# Fitting a nanobody to a helix and a strand

An arginine stands on a helix of the target, offering a binder both a charged tip and a long aliphatic stem. Beside that helix runs a strand ending in an acidic turn. The target is a bacterial protein annotated as an immunoglobulin, possibly a single domain of it, and the binder is a nanobody.

Target sequence: MNLTRYEQETIVNYNAGEQTATLYTRDKAVMRKLDALVADFPGTYSLTNQDEVSRTYSFPKSYVSYRKPRAVSAEQRERARVRMTQINSTDNSHKKEKNTYHVE

Starting nanobody: EVQLLESGGGLVQPGGSLRLSCAASGFSFSYYAMSWVRQAPGKGPEWVSGIFIDPDIDYYADSVKGRFTISRDNSKNTLYLQMNSLRAEDTAVYYCAKVKAYIGGAEYVDYRGQGTLVTVSS

Predicted starting complex, target first:
Amino acid sequence: MNLTRYEQETIVNYNAGEQTATLYTRDKAVMRKLDALVADFPGTYSLTNQDEVSRTYSFPKSYVSYRKPRAVSAEQRERARVRMTQINSTDNSHKKEKNTYHVE
Amino acid sequence: EVQLLESGGGLVQPGGSLRLSCAASGFSFSYYAMSWVRQAPGKGPEWVSGIFIDPDIDYYADSVKGRFTISRDNSKNTLYLQMNSLRAEDTAVYYCAKVKAYIGGAEYVDYRGQGTLVTVSS
């Protein structure tokens, strides 16, 4: 079945009361990322359901993160306000985690 | 109707090799994760290896890592297990399985075949 790019949705769902988040996706690129996490960290990431077009995953909601934008845009904004006063910039980046977890 | 038909088992000496095949029909094979499970005489089932819809995402039980290679050919609806450096403890009936879920490191399957016997004589 061919899905349009708009139909290839990804939804992350969690709440304040529970410890896990669920990820529902119809996007094979997202499936590739989550399948690798299930394979490498099967005690942490679960594939809870699948069908011909979709997959559902479960993982601790504490792994949902909201990254800061990169400082490149801050540098461009800084040039526009150079006639003002101070310069301040901050970068955030994720560390890659890659470790083996060979299961049963 | 889902069908999984394993083949390629037989008698082999320790250190030898076998290639198992599993012909799948009755479902869209390329859309599902697949696995091999084995059961030695008098023991419960043991997960061996799994492969996701991307054939490059595969994984193995510690007992077979480095010796066994899972693969799939989605154009032929066929799952494979290449078994090298076989040992007596690999003696078992090997089952092809259609994966339903992986939860907490456990595999849940919704279908498996009738199996193919691998005997490693020492």
């Amino acid at each position: 079945m061919n899905l349009t790019r708009y139909e290839q949705e990804t939804i992350v769902n969690y709440n304040a009361g529970e410890q896990t988040a669920t990820l529902y996706t119809r996007d094979k690129a997202v499936m590739r990322k989550l399948d690798a996490l299930v394979a490498d960290f099967p005690g942490t990431y679960s594939l809870t359901n699948q069908d011909e077009v979709s997959r559902t995953y479960s993982f601790p909601k504490s792994y949902v993160s909201y990254r800061k934008p990169r400082a490149v845009s801050a540098e461009q904004r800084e040039r526009a306000r150079v006639r003002m006063t101070q310069i301040n910039s901050t970068d955030n980046s994720h560390k890659k985690e890659k470790n083996t977890y060979h299961v049963e | 109707e889902v069908q999984l038909l394993e083949s390629g088992g037989g008698l082999v000496q320790p250190g030898g090799s076998l290639r198992l095949s599993c012909a799948a029909s009755g479902f869209s094979f390329s859309y599902y994760a697949m696995s091999w499970v084995r059961q030695a005489p008098g023991k419960g089932p043991e997960w061996v290896s799994g492969i996701f819809i991307d054939p490059d995402i595969d994984y193995y039980a510690d007992s077979v890592k480095g010796r066994f290679t899972i693969s799939r050919d989605n154009s032929k609806n066929t799952l494979y297990l290449q078994m090298n450096s076989l040992r007596a403890e690999d003696t078992a009936v090997y089952y092809c399985a259609k994966v339903k879920a992986y939860i907490g490191g456990a595999e849940y399957v919704d279908y498996r075949g009738q199996g193919t016997l691998v005997t490693v004589s020492s």

All structures and binding changes here come from computation on predicted interfaces, and none is measured. Residues are numbered sequentially along each chain, without an antibody numbering scheme. Each candidate edits the current lead, the best nanobody so far, and is compared with it.

## CDR1 and CDR2 across the site

Problem: Binder Y32, in CDR1, rests against target Q50, D51 and E52. Rate Y32E for predicted binding: helps, hurts, or neutral?

Solution: Hurts, so the starting design stays. The candidate has no reliable pose, but trading a broad ring for a negative charge beside acidic residues plausibly costs packing and adds repulsion.

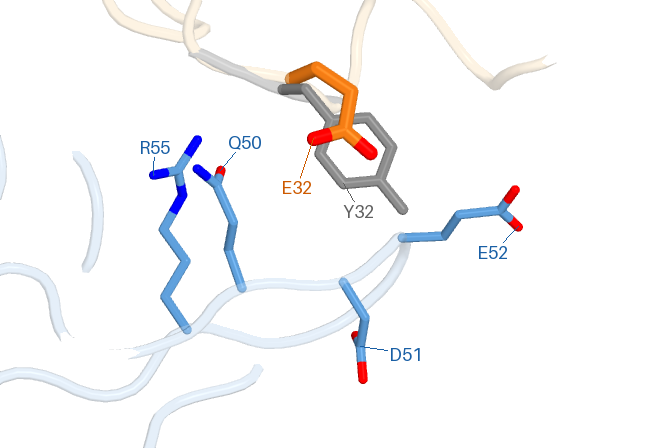
Binder edit Y32E near target Q50, D51 and E52, with the old side chain gray, the new one orange and target residues blue. Dashes in these pictures mark polar contacts in a single prediction; the text counts only contacts that most of the models share.

Problem: Binder I57 lies on target R32, D35 and A36. Binder Y102 touches target V38 and L47 and forms a backbone hydrogen bond with the latter. What happens to predicted binding with I57V and Y102F together?

Solution: It likely goes down. No dependable pose emerges. One edit removes a methyl group and the other a hydroxyl, and either loss could be responsible.

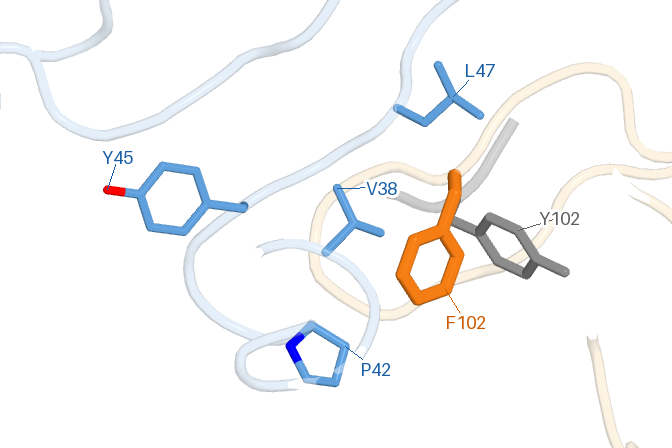
Binder edit Y102F, laid onto the earlier pose, with target V38, P42, Y45 and L47.

Problem: Binder Y59, in CDR2, leans on target A39. True or false: relative to the current lead, Y59F is expected to favor binding.

Solution: True, and Y59F is carried forward. The pose shifts, with the ring still on target A39. That small nonpolar side chain may be better matched by a ring with no hydroxyl to pull out of water.

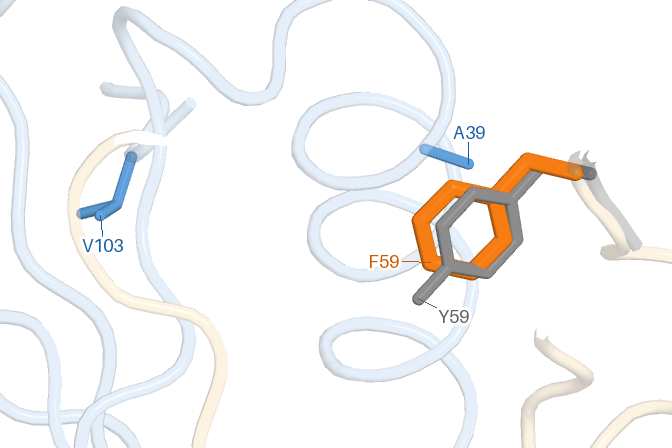
Binder edit Y59F with target A39 and V103.

## CDR3 along the strand

Problem: Binder V99 hydrogen-bonds through its backbone to target Q50. Is predicted binding lower or higher after V99A?

Solution: Much lower, and the candidate cannot be placed with confidence. Alanine could make the same backbone bond, so the contact does not explain the loss. Valine's branched side chain may brace the base of CDR3.

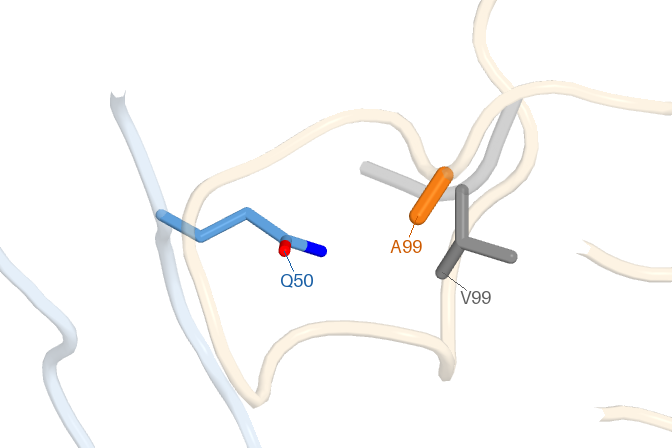
Binder edit V99A, laid onto the earlier pose, with target Q50.

Problem: Binder K100 only grazes target Q50. Rate K100N for predicted binding: helps, hurts, or neutral?

Solution: Hurts badly, leaving no trustworthy pose. So faint a contact hardly accounts for this. The lysine may instead support the loop's shape or supply useful charge near the acidic turn.

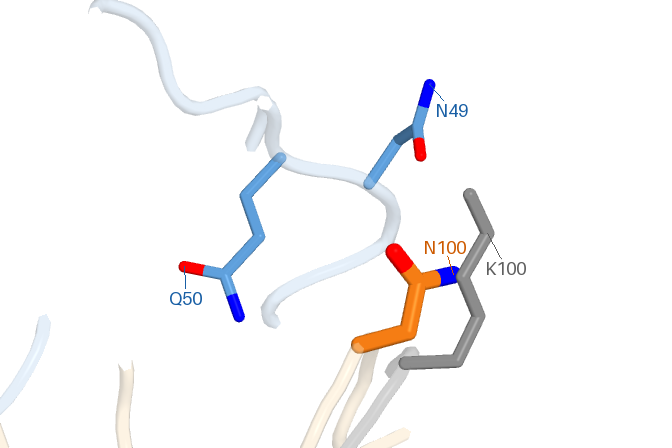
Binder edit K100N with target N49 and Q50.

Problem: Binder Y102 covers target V38 and L47 while pairing with the strand's backbone. What happens to modelled binding in the Y102Q variant?

Solution: It likely goes down sharply. The pose is uncertain, but a flexible, polar glutamine is probably a poor substitute for an aromatic ring on this hydrophobic patch.

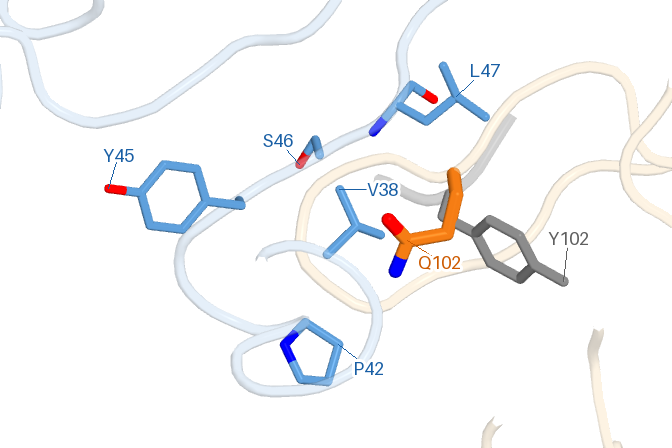
Binder edit Y102Q, laid onto the earlier pose, with target V38, P42 and L47.

## The acidic turn and the helix

Problem: Binder Y32 spreads its ring over target Q50, D51 and E52. True or false: relative to the current lead, Y32P is expected to favor binding.

Solution: False; it is expected to disfavor binding. In a shifted pose, proline merely brushes target Q50 and R55. Binder S28 loses its hydrogen bond to target E52, and binder D54 moves its salt bridge from target R32 to K28. Binder Y31 gains packing on target M31 and V53, apparently too little to replace what is lost.

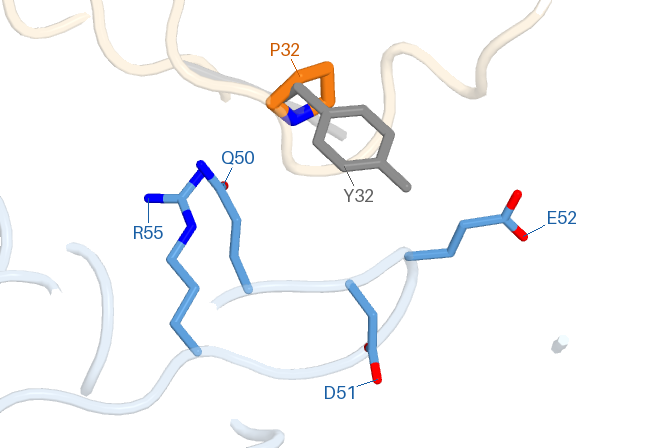
Binder edit Y32P with target Q50, D51, E52 and R55.

Problem: Binder I53, in CDR2, just reaches target M31, D35 and R55. Is predicted binding lower or higher after I53F?

Solution: Much higher, and I53F joins Y59F in the current lead. The pose adjusts, and the ring settles against target K28, M31 and R32. Methionine and the aliphatic stems of lysine and arginine can form a nonpolar bed, which phenylalanine seems to fill better than isoleucine.

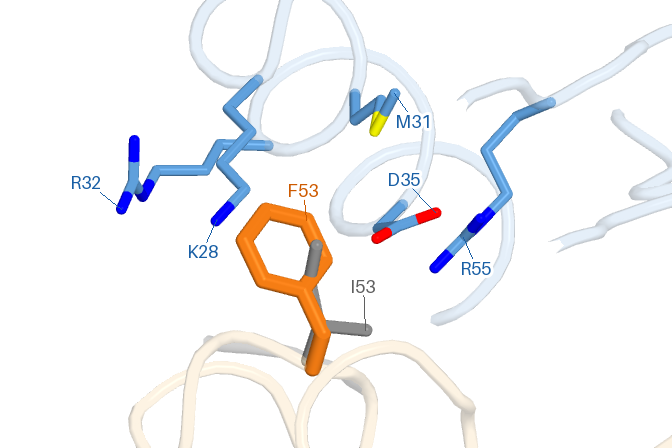
Binder edit I53F in the new pose, with target K28, M31, R32 and D35.

## The length of CDR3

Problem: Binder V109 sits against target Y101 and shares a backbone hydrogen bond with target H102. Rate V109I for predicted binding: helps, hurts, or neutral?

Solution: Hurts greatly. The pose moves, isoleucine keeps no lasting target contact, and binder A33 loses a backbone hydrogen bond to target Q50. Even an extra methyl group may be enough to disturb how the loop sits.

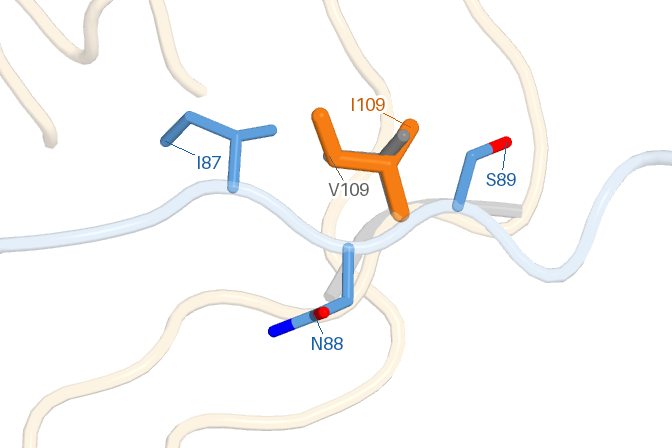
Binder edit V109I in the new pose, with target I87, N88 and S89.

Problem: Binder K100 skims target N49 and Q50, while binder Y102 lies on target V38 and L47. What happens to modelled binding with K100Q and Y102S together?

Solution: It likely falls steeply, and no convincing pose is found. Serine is probably too small and polar for the patch, but each position has already proved sensitive alone, so the blame cannot be divided.

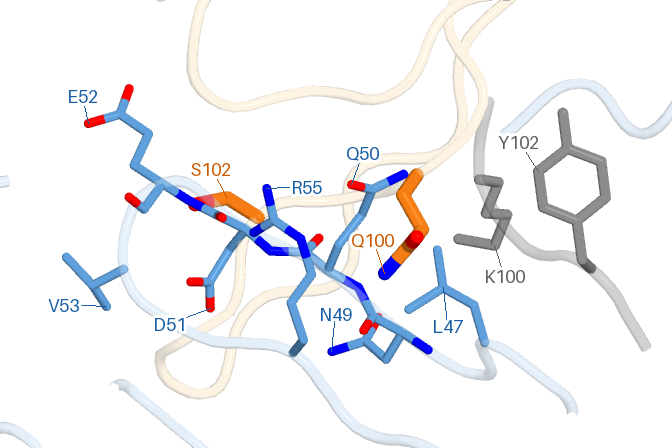
Binder edits K100Q and Y102S, laid onto the earlier pose, with target L47, N49 and Q50.

Problem: Binder G104 makes a backbone hydrogen bond to target S46. True or false: relative to the current lead, G104N is expected to favor binding.

Solution: False; predicted binding is about the same, and glycine stays. The hydrogen bond survives a shift in pose, suggesting that the backbone does the work and the added side chain is simply tolerated.

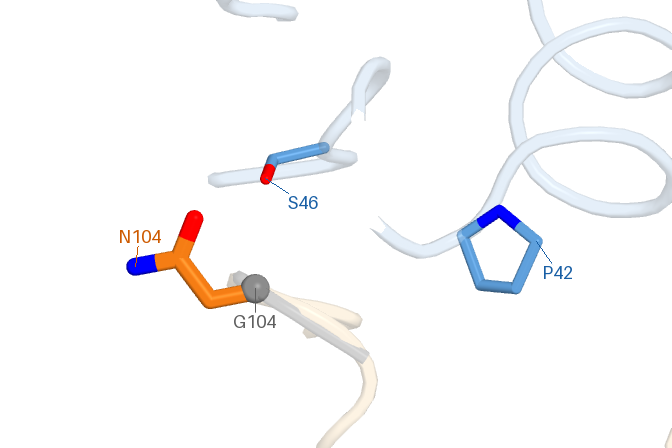
Binder edit G104N with target P42 and S46.

## Side chains facing helix and strand

Problem: Binder F53 rests on target K28, M31 and R32, and binder F59 on target A39. Is predicted binding lower or higher after F53W with F59Y?

Solution: Much lower. In the altered pose, tryptophan lies on target D35 and L47, tyrosine hydrogen-bonds to the backbone of target A39, and binder A33 loses its bond to target Q50. Tryptophan may be too bulky for phenylalanine's seat, although F59Y also undoes an earlier gain and may share the blame.

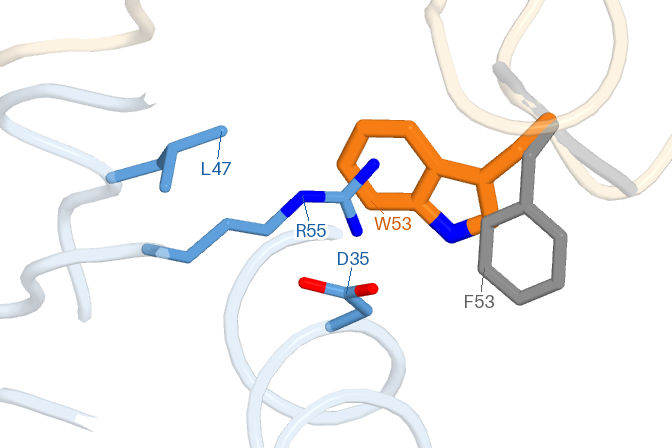
Binder edit F53W in the new pose, with target D35, L47 and R55.

Problem: In the current lead, binder I103 lightly touches target S46, L47 and T48. Rate I103N for predicted binding: helps, hurts, or neutral?

Solution: Hurts severely, with no reliable pose to inspect. Isoleucine favors an extended backbone and can shelter nearby hydrogen bonds from water, so asparagine may weaken the pairing between loop and strand.

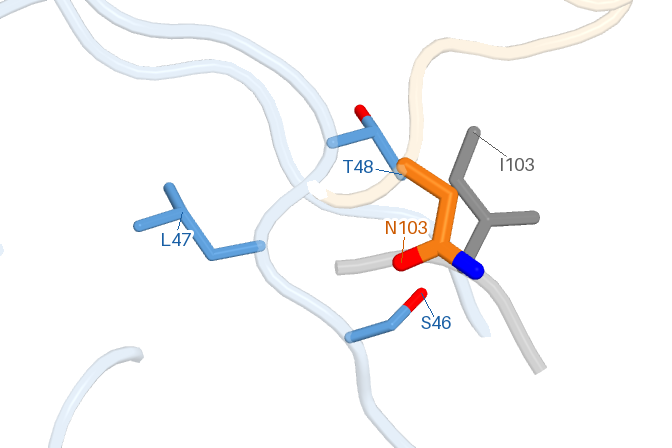
Binder edit I103N with target S46, L47 and T48.

Problem: Binder F59 meets target A39, and binder Y102 meets target V38 and L47. What happens to modelled binding with F59Y and Y102F together?

Solution: It likely goes down. The pose shifts, yet both rings keep their partners and the backbone bond to target L47 holds, so the contacts offer no explanation. Reversing Y59F could be enough, which leaves the effect of Y102F unsettled.

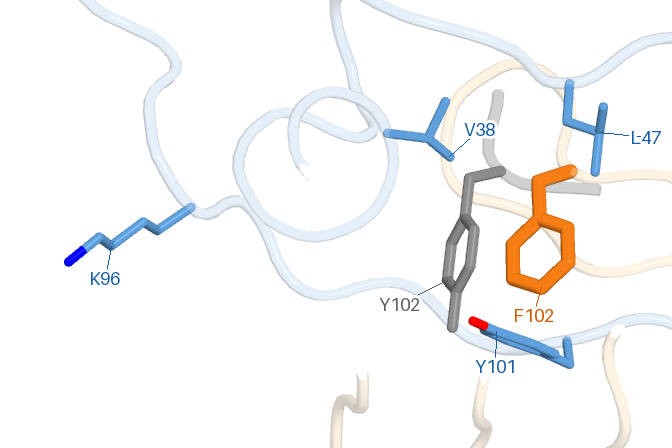
Binder edit Y102F with target V38, L47, K96 and Y101.

Problem: Binder F53 nestles among target K28, M31 and R32. True or false: relative to the current lead, F53Y is expected to favor binding.

Solution: False; it is expected to disfavor binding strongly. The pose changes, and tyrosine hydrogen-bonds to the backbone of target K28 but packs only against target M31. Accommodating the hydroxyl seems to displace the ring, at a cost the new bond does not repay.

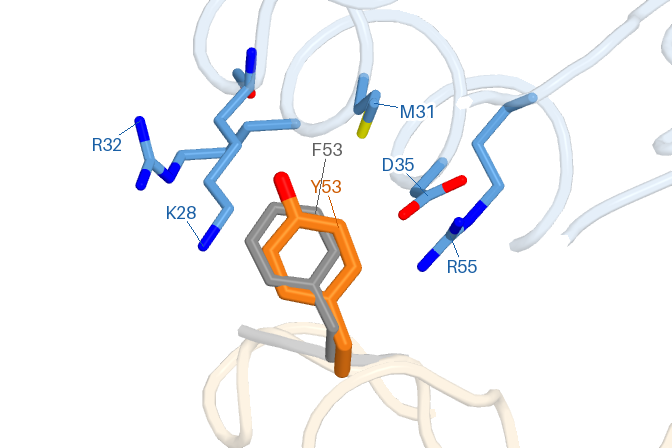
Binder edit F53Y with target K28, M31 and R32.

## Both sides of CDR3

Problem: Binder A106 has no persistent target contact, and binder Y108 leans on target T100. Is predicted binding lower or higher after A106V with Y108T?

Solution: Higher, and both edits enter the current lead. The pose shifts and neither new residue steadily touches the target, so direct contacts do not explain the gain. Valine and threonine both branch close to the backbone and might steady the loop, but neither can be credited alone.

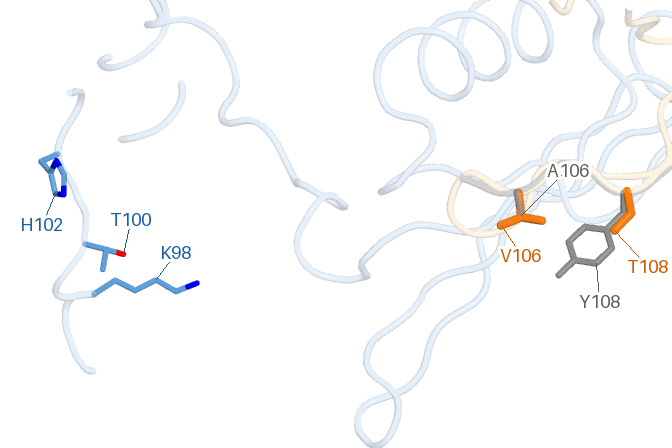
Binder edits A106V and Y108T with target K98, T100 and H102.

Problem: In this updated loop, binder K100 again makes only glancing contact with target Q50. Rate K100N for predicted binding in this setting: helps, hurts, or neutral?

Solution: Hurts, though less dramatically than before. Binder N100 makes a backbone hydrogen bond to target Q50 and binder Y31 reaches target K28, while binder Y32 loses its bond to the backbone of target E52. A loss in both settings suggests that lysine's length or charge matters beyond what it touches.

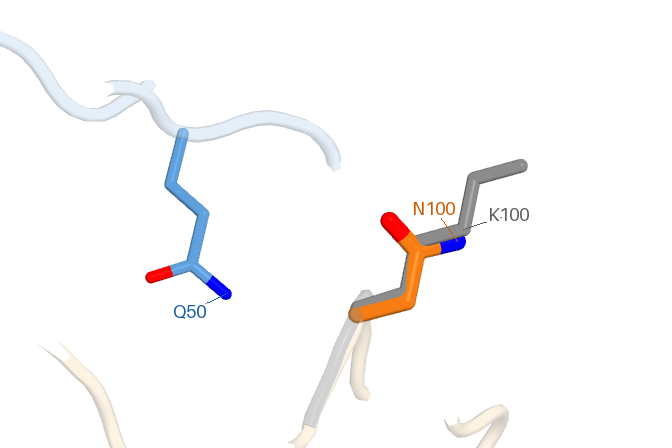
Binder edit K100N with target Q50.

Problem: Binder A101 sits against target T48. What happens to modelled binding in the A101K variant?

Solution: It likely drops a long way, and alanine stays. Lysine still contacts target T48 and binder I103 gains packing on target S46, but binder Y31 loses its hydrogen bond to the backbone of target M1. A long, charged side chain may fit poorly so close to the strand.

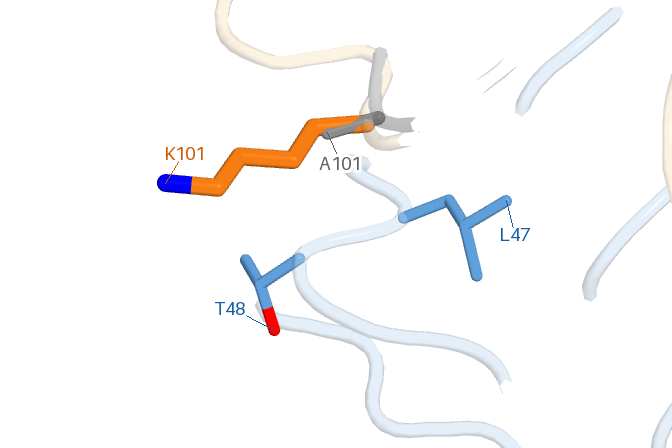
Binder edit A101K with target L47 and T48.

## The whole interface

The best design overall carries I53F, Y59F, A106V and Y108T. It is predicted to bind far better than the start, and its interface is modelled with confidence.

Final nanobody: EVQLLESGGGLVQPGGSLRLSCAASGFSFSYYAMSWVRQAPGKGPEWVSGIFFDPDIDFYADSVKGRFTISRDNSKNTLYLQMNSLRAEDTAVYYCAKVKAYIGGVETVDYRGQGTLVTVSS

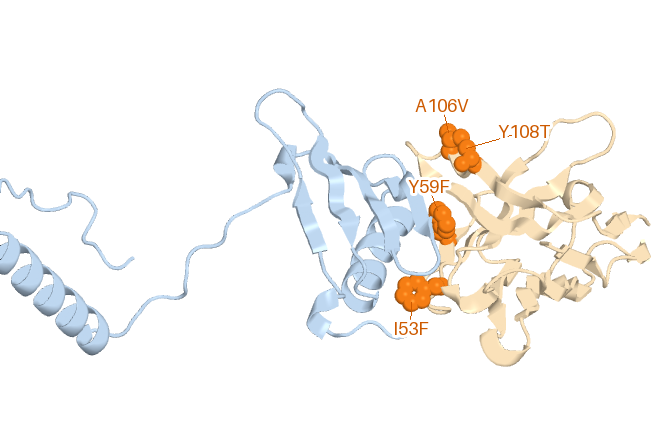
The final complex, with the target pale blue, the binder pale orange and side chains that differ from the start as orange spheres.

Against the target's helix, the predictions favor plain aromatic rings in CDR2: binder F53 on target K28, M31 and R32, and binder F59 on target A39. Tyrosine does worse at either position. Binder F52 and I57 add packing nearby, and binder D54 pairs with the charge of target R32. At the acidic turn, binder Y32 is favored over glutamate or proline.

Along the strand, the favored CDR3 makes backbone hydrogen bonds through binder V99, Y102, G104 and G105. It keeps valine at 99, lysine at 100, a small residue at 101, an aromatic ring at 102 and a branched nonpolar residue at 103, while 104 tolerates asparagine. Binder V106 and T108 are favored as a pair, and V109 over isoleucine, although none of these is a steady contact in the final complex.

The predictions argue against polar replacements for the nonpolar side chains on this strand, against giving up ring packing on the helix for a hydrogen bond, and against assuming that a loop residue is free to change because it scarcely touches the target.